# Nanobody design against a Eurybiavirus DUF1825 domain-containing protein

Target, the DUF1825 domain-containing protein: MKFFQSEVVQQELHQMQELYMDINKMGLMLSLDQKKEQLQKMMRLIEIQQTMYMRVSLSEDPEAKKLVDQVKNAAAMLGMPKEEIGPQFYDKLKENVRKMMKELPE

Starting nanobody, numbered sequentially along the chain: QVQLQESGGGLVMTGGSLRLSCAVSGRTSSLSILAWFRQAPGKEREFVSGMGVRSGSTYSADSVKDRFTISRDKTKNTVYLQMNSLKPEDTAVYYCAAGNLLMLFGALDPNNYAYWGQGTQVTVSS

Predicted structure:
Amino acid sequence: MKFFQSEVVQQELHQMQELYMDINKMGLMLSLDQKKEQLQKMMRLIEIQQTMYMRVSLSEDPEAKKLVDQVKNAAAMLGMPKEEIGPQFYDKLKENVRKMMKELPE
Amino acid sequence: QVQLQESGGGLVMTGGSLRLSCAVSGRTSSLSILAWFRQAPGKEREFVSGMGVRSGSTYSADSVKDRFTISRDKTKNTVYLQMNSLKPEDTAVYYCAAGNLLMLFGALDPNNYAYWGQGTQVTVSS
């Protein structure tokens, strides 16, 4: 069965790309409300990536296995050991965003 | 915003070497990855080599990993691609790209990079 033929997979890929582009368009000089919005989009993006990582990890499709290798290589470029990449990696990213949200003034 | 400008392309003989440069300017503090892509005639853009901005760690496509090396001069804010043992199949337009890698999925996918240079032509003659 072809992993990338799934409508759910295609929808999630589109959602990830849309969120990524939205975050990049916002820039760095943000109001407090805009920063909260950016962090919410970042959290959502991380959540979708975590879901997608679990889907690719359970798939027997060779194309999905290539995607797992790509994720591990990308994490290595960011300075993470490849052996630390897994569902818990995304939990760590979510915790970092939660800390940033808590540090925002009320 | 980030601006990227490639240079150093040209015509080179098979087996020769060439070094591409990419000048990076603008708001670079949000970037996490710098990469080179290439597009041969009639083909889609493909990943060549990338580097993590903070870690300095690199990754290159299998077809070039023993011949091409990505590097960076932080003082000049310039990224290089050293290309050795060039082959006719390396003929392409080479693009410098940059992004913030919140999307580990598709780090090699050109659609996930926000900033691009205009490209520089590399032609390898036999």

All structures and binding outcomes here are computed predictions, and none has been measured.

## Round 1: S55T + M103F

In the starting binder, the first parent, CDR2 Ser55 hydrogen-bonds to the target's Met77 backbone, and CDR3 Met103 lies against target Met16, Tyr20, Leu45 and Gln49. Predicted binding is unchanged, so the parent stays. Thr55 keeps the hydrogen bond, while Phe103 shifts toward target Met42 and Ile46. Contacts elsewhere are both gained and lost, and may cancel out.

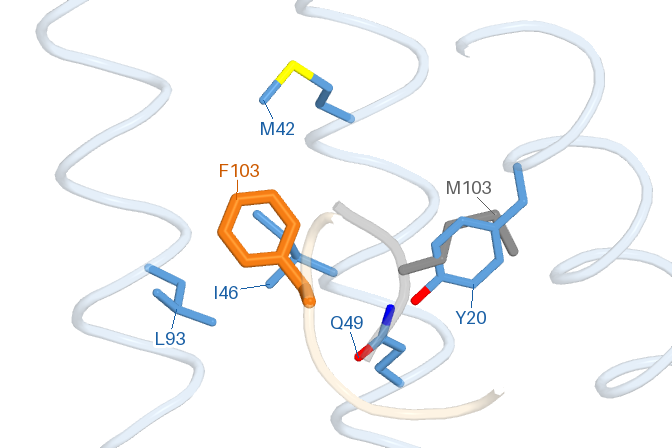
M103F near target Tyr20, Met42, Ile46 and Gln49, with the old side chain gray, the new one orange and target residues blue. The close-ups each come from a single predicted structure, whose polar contacts are dashed; the description keeps to bonds found in a majority of the models.

## Round 2: A114N

Ala114 in CDR3 only grazes target Tyr20 and Asn24. The change is predicted to be harmless, and the parent is kept. Asn114 merely brushes Asn24, so its amide apparently finds no useful partner.

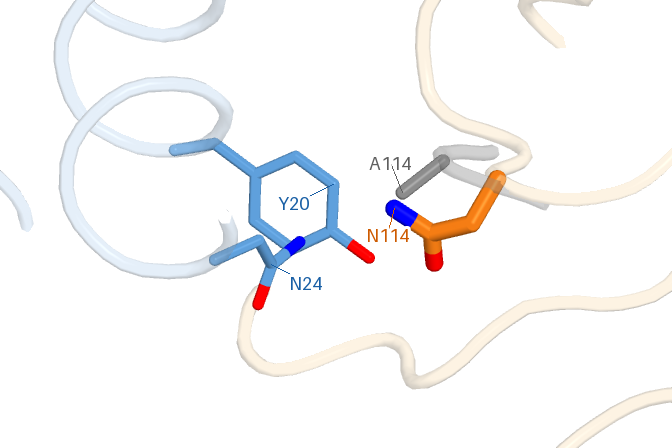
A114N beside target Tyr20 and Asn24.

## Round 3: S32L + G52L

CDR1 Ser32 lightly touches target Leu78, as CDR2 Gly52 does target Met77. The variant ranks lower and is dropped. It has no reliable pose; leucine may crowd the space left by glycine, but either change could be responsible.

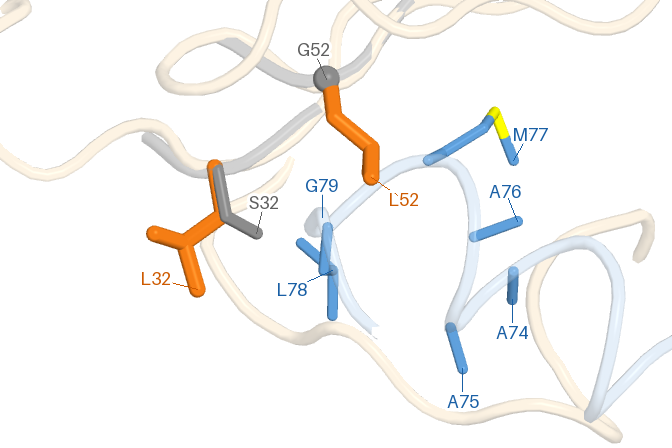
S32L and G52L near target Met77 and Leu78.

## Round 4: A107E

CDR3 Ala107 rests on target Ala74. Predicted binding is weaker with glutamate, and the parent stays. The model cannot place this variant with confidence. A long, charged side chain probably fits poorly where two methyl groups meet.

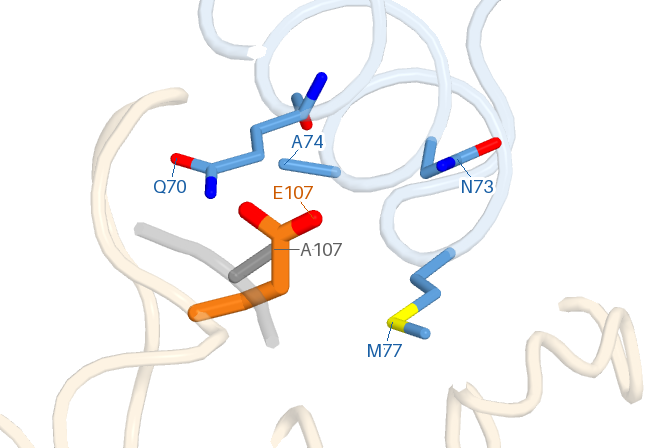
A107E near target Gln70, Asn73, Ala74 and Met77.

## Round 5: G50E + G106V

Gly50 in CDR2 skims target Met77, and Gly106 in CDR3 makes no lasting target contact. By the model, this variant is less likely to bind, and it is set aside. Its pose is uncertain. Glycine allows tight spaces and unusual backbone angles, so either change could disturb the binder's own shape.

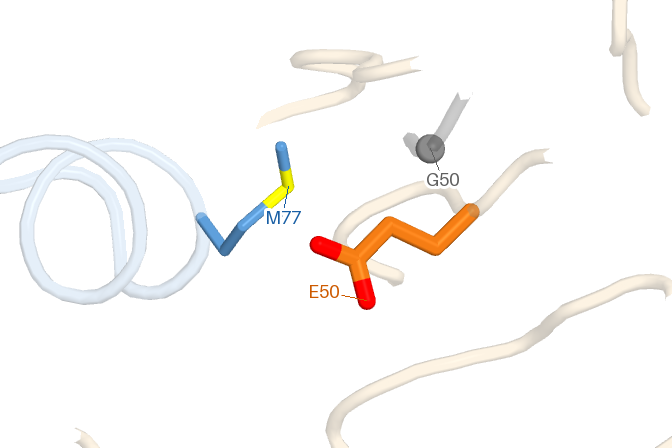
G50E beside target Met77.

## Round 6: G52Y + S57D

In CDR2, Gly52 sits at the edge of target Met77, and Ser57 presses against it. Predicted binding is reduced, so neither change is kept. No dependable pose emerges. Bulk at 52 is again suspect, though a charge beside the nonpolar methionine could also be costly.

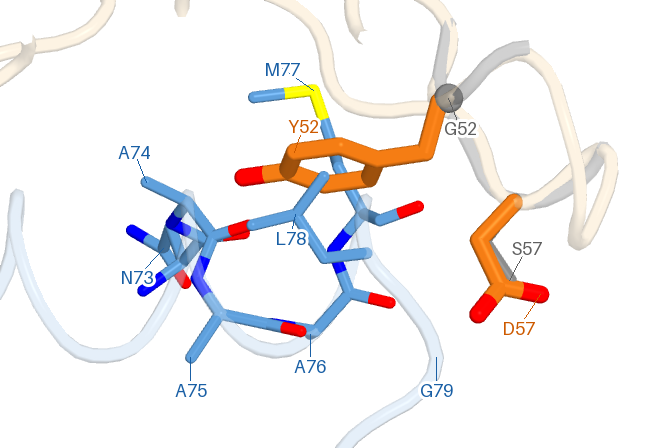
G52Y and S57D along the target stretch from Asn73 to Gly79.

## Round 7: L101P

CDR3 Leu101 leans on target Leu78. The proline variant ranks level with the parent, which stays. Pro101 loses Leu78 and only grazes target Tyr20, suggesting that the leucine contributes little.

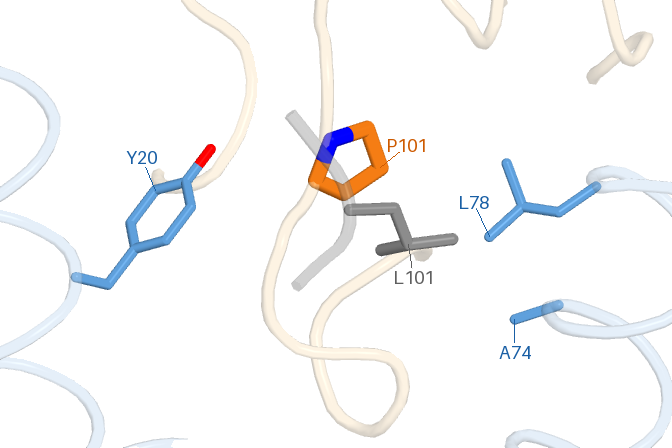
L101P near target Tyr20, Ala74 and Leu78.

## Round 8: L104R

CDR3 Leu104 nestles among target Val71, Ala74, Ala75 and Phe89, and its backbone hydrogen-bonds to target Gln49. Arginine is predicted to be harmful and is discarded. There is no trustworthy pose, but burying a charge in this hydrophobic pocket is the likely problem.

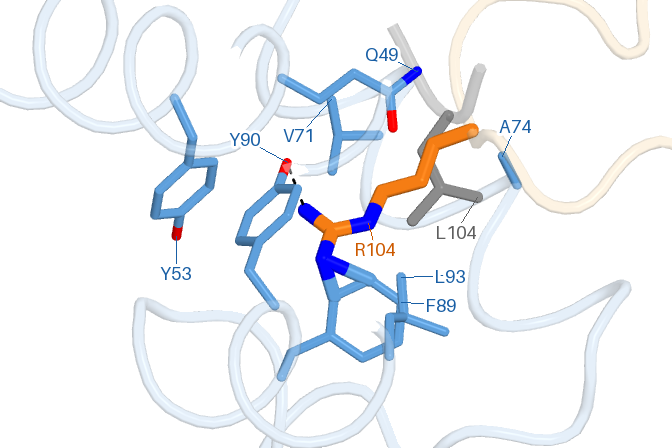
L104R among target Gln49, Val71, Ala74 and Phe89.

## Round 9: S29T + N112T

CDR1 Ser29 has no persistent target contact, while CDR3 Asn112 makes a backbone hydrogen bond with target Tyr20. Predicted binding holds steady, and the parent remains. Thr29 stays clear of the target. Thr112 lies against Tyr20, perhaps making up for the lost bond.

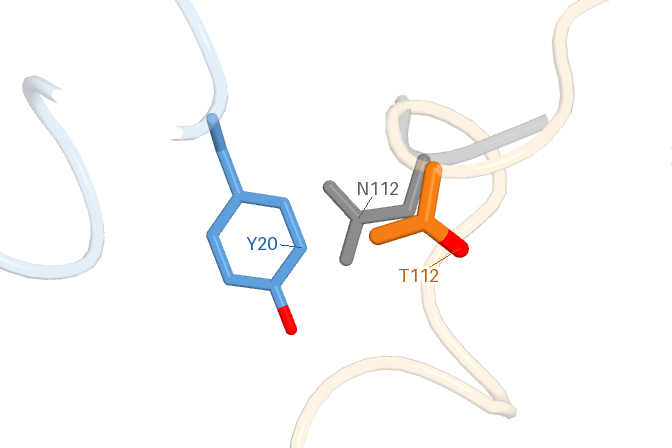
N112T beside target Tyr20.

## Round 10: L101F

The binder's Leu101, which contacts target Leu78, becomes phenylalanine. Predicted binding is improved, and this variant becomes the parent. Phe101 keeps Leu78 and also reaches target Tyr20, so the larger ring plausibly bridges them. The gain comes despite losing a hydrogen bond from binder Tyr59 to target Asn73.

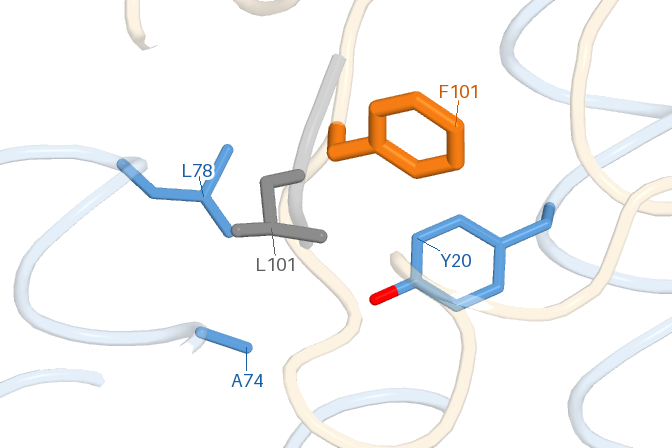
L101F near target Tyr20, Ala74 and Leu78.

## Round 11: L102Y

In the new parent, CDR3 Leu102 contacts target Met42 and forms backbone hydrogen bonds with target Tyr20 and Gln49. Tyrosine leaves predicted binding about the same and is not adopted. The ring retains Met42, but the hydrogen bonds go. New packing by binder Leu104 and Asn111 may compensate.

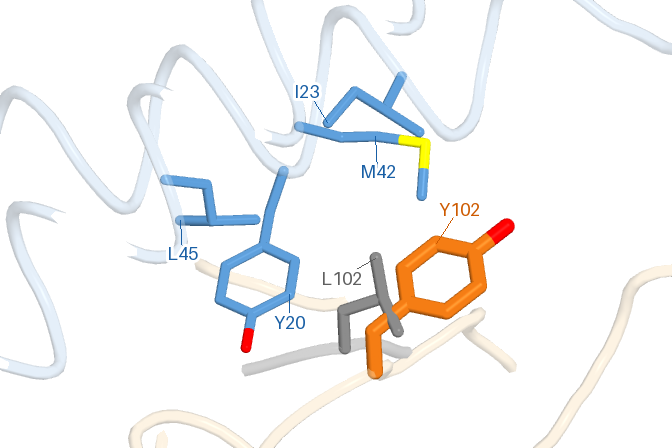
L102Y near target Tyr20, Ile23, Met42 and Leu45.

## Round 12: F105V + D109S

CDR3 Phe105 is surrounded by target Met16, Gln49, Met52, Tyr53, Val56, Leu67 and Val71; binder Asp109 just brushes target Gln17. The pair ranks lower and is dropped. The model settles on no clear pose. Valine probably leaves much of the ring's pocket empty, although D109S may contribute.

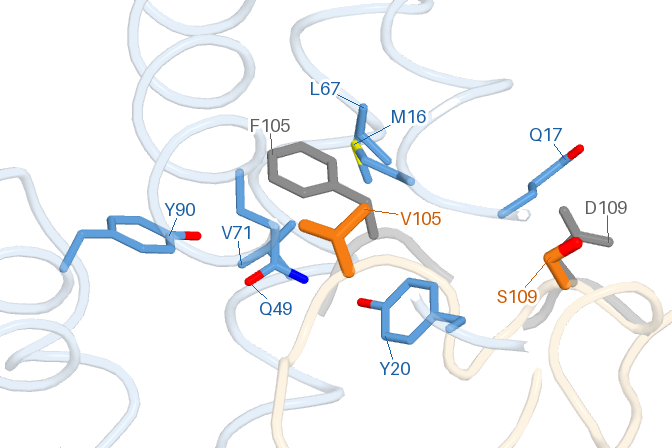
F105V and D109S near target Met16, Gln17, Gln49, Leu67 and Val71.

## Round 13: N112L

In this parent, binder Asn112 lies against target Tyr20. With leucine, predicted binding is weaker, and the parent stays. No reliable pose is available to explain why. Since threonine was tolerated earlier, the site may prefer a compact, polar side chain.

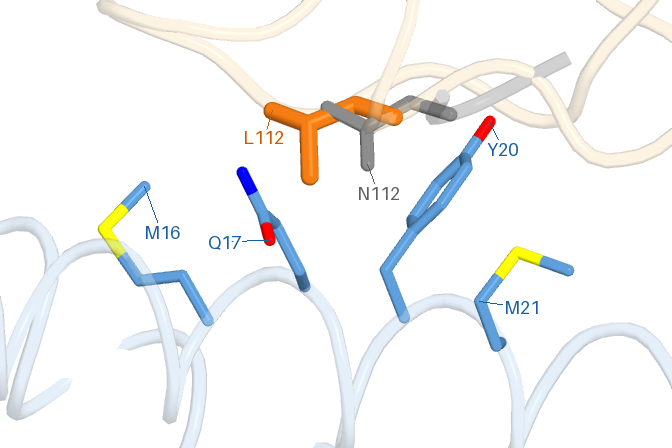
N112L near target Met16, Gln17, Tyr20 and Met21.

## Round 14: L108T

CDR3 Leu108 covers target Gln70. The model finds the threonine variant less likely to bind, so leucine stays. The pose is uncertain, but a shorter, more polar side chain may fail to cover the glutamine or to support the loop.

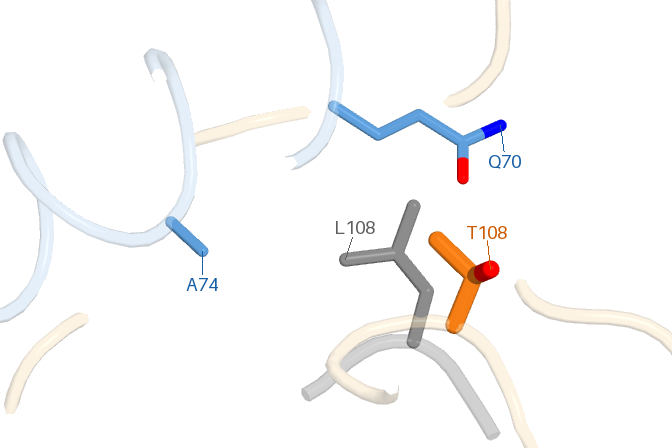
L108T beside target Gln70 and Ala74.

## Round 15: G50A + L102S

Binder Gly50 is in slight contact with target Met77. Binder Leu102 touches target Met42, with backbone hydrogen bonds to Tyr20 and Gln49. Together the changes are predicted to be harmful, and both are discarded. No convincing pose results. Serine gives up hydrophobic bulk that leucine and tyrosine share, but replacing Gly50 could matter too.

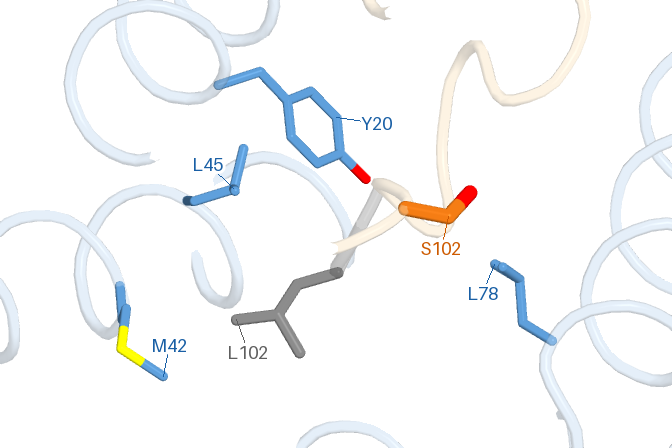
L102S near target Tyr20, Met42, Leu45 and Leu78.

## Round 16: M103W + N111M

Binder Met103 now rests on target Met16 and Tyr20, and CDR3 Asn111 grazes target Gln17 and Met21. Predicted binding is reduced, leaving the parent in place. Trp103 spreads over target Tyr20, Met42, Leu45, Ile46 and Gln49, while Met111 remains peripheral. Binder Leu102 loses its backbone bond to Gln49. The bulky indole may displace the loop, though the changes cannot be separated; broader contact does not ensure a higher rank.

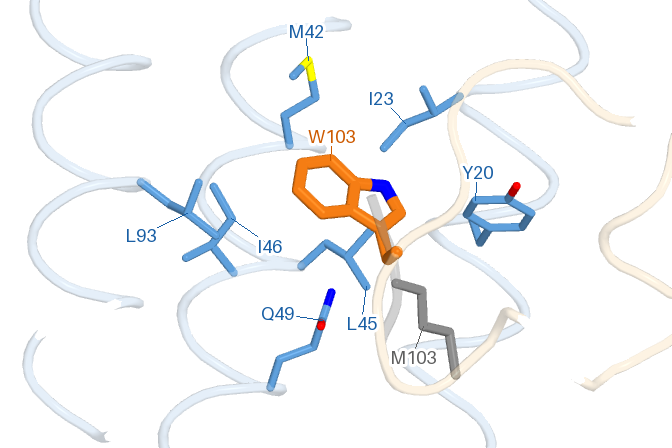
M103W among target Tyr20, Met42, Leu45, Ile46 and Gln49.

## Round 17: N100G + N111K

In CDR3, Asn100 lightly meets target Asn24, and Asn111 skims target Gln17 and Met21. Predicted binding is much stronger, and the pair is carried forward. Gly100 still only grazes Asn24, but Lys111 lies against Gln17. Binder Phe101 gains target Met42, and Leu102 gains packing with target Gln49 and Leu93, while binder Ile33 loses target Met77. Glycine may let the loop seat more deeply, and lysine's long chain may steady its edge; neither is tested alone.

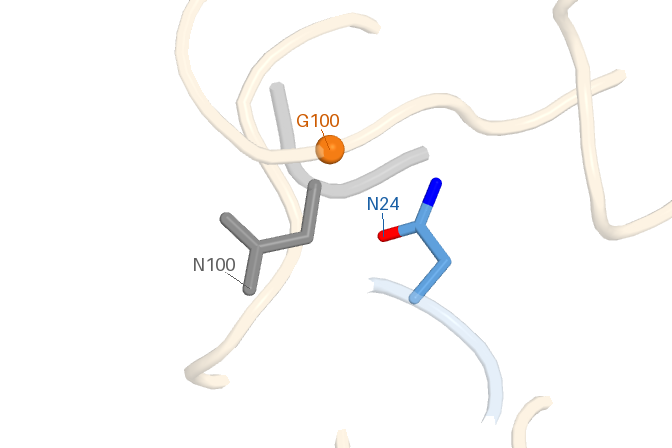
N100G beside target Asn24.

## Round 18: S32R + M103L

Binder Ser32 makes glancing contact with target Leu78, and binder Met103 sits on target Tyr20. The variant ranks higher and becomes the parent. Arg32 lies against Leu78, probably using its aliphatic stem, and Leu103 retains Tyr20. Binder Ser57 gains a hydrogen bond to the target's Ala76 backbone, and Leu102 reaches target Leu45. The fit appears tighter, but the credit belongs to the pair.

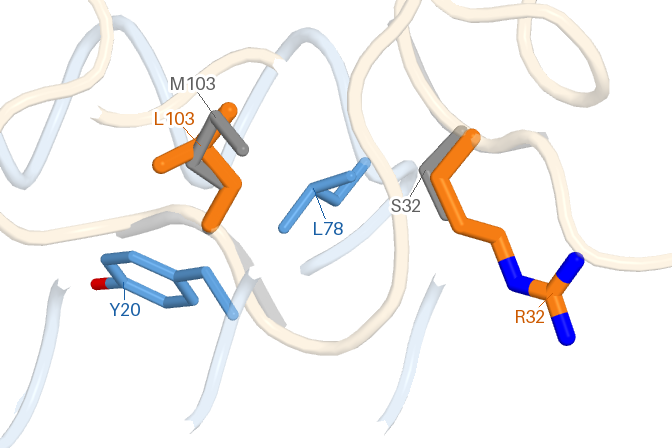
S32R and M103L with target Tyr20 and Leu78.

## The resulting design

The best design carries S32R + N100G + L101F + M103L + N111K. It ranks far above the start, and its interface is predicted with confidence.

Final sequence: QVQLQESGGGLVMTGGSLRLSCAVSGRTSSLRILAWFRQAPGKEREFVSGMGVRSGSTYSADSVKDRFTISRDKTKNTVYLQMNSLKPEDTAVYYCAAGGFLLLFGALDPKNYAYWGQGTQVTVSS

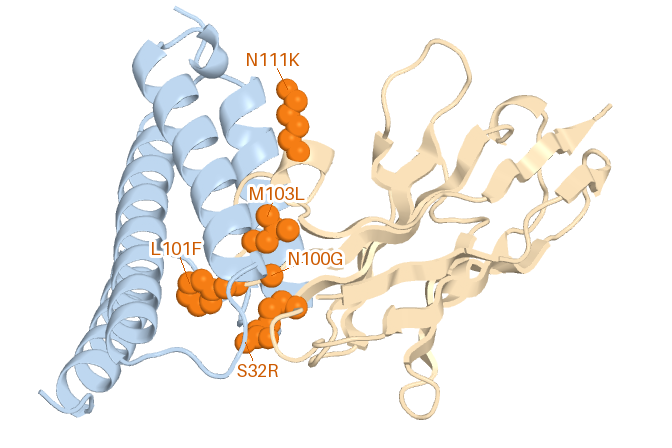
The final complex, with the target pale blue, the binder pale orange and side chains that differ from the start as orange spheres.

## What this target wants

The predictions favor a hydrophobic CDR3 set against the target's helices. Binder Phe105 fills the pocket lined by target Met16, Met52, Tyr53, Leu67 and Val71, and Leu104 covers target Ala74, Ala75, Leu78 and Phe89. Position 101 favors an aromatic ring, the only gain traced to a single change; in the final pose it meets target Ile23, Met42 and Leu45. Position 102 appears to need a sizable, largely nonpolar side chain, with leucine reaching target Leu45, Ile46 and Leu93. Leucine also suits 103, against target Tyr20, and 108, against target Gln70.

Around this core, the model favors binder Gly100 together with Lys111, Arg32 together with Leu103, and a compact polar residue at 112. Binder Ser55 and Ser57 offer hydroxyls to the target backbone at Met77 and Ala76.

The predictions argue against charge at binder positions 104 and 107, threonine at 108 and leucine at 112. On the less certain evidence of paired changes, they also disfavor shrinking 102 or 105, placing tryptophan at 103, and replacing the glycines at 50, 52 and 106.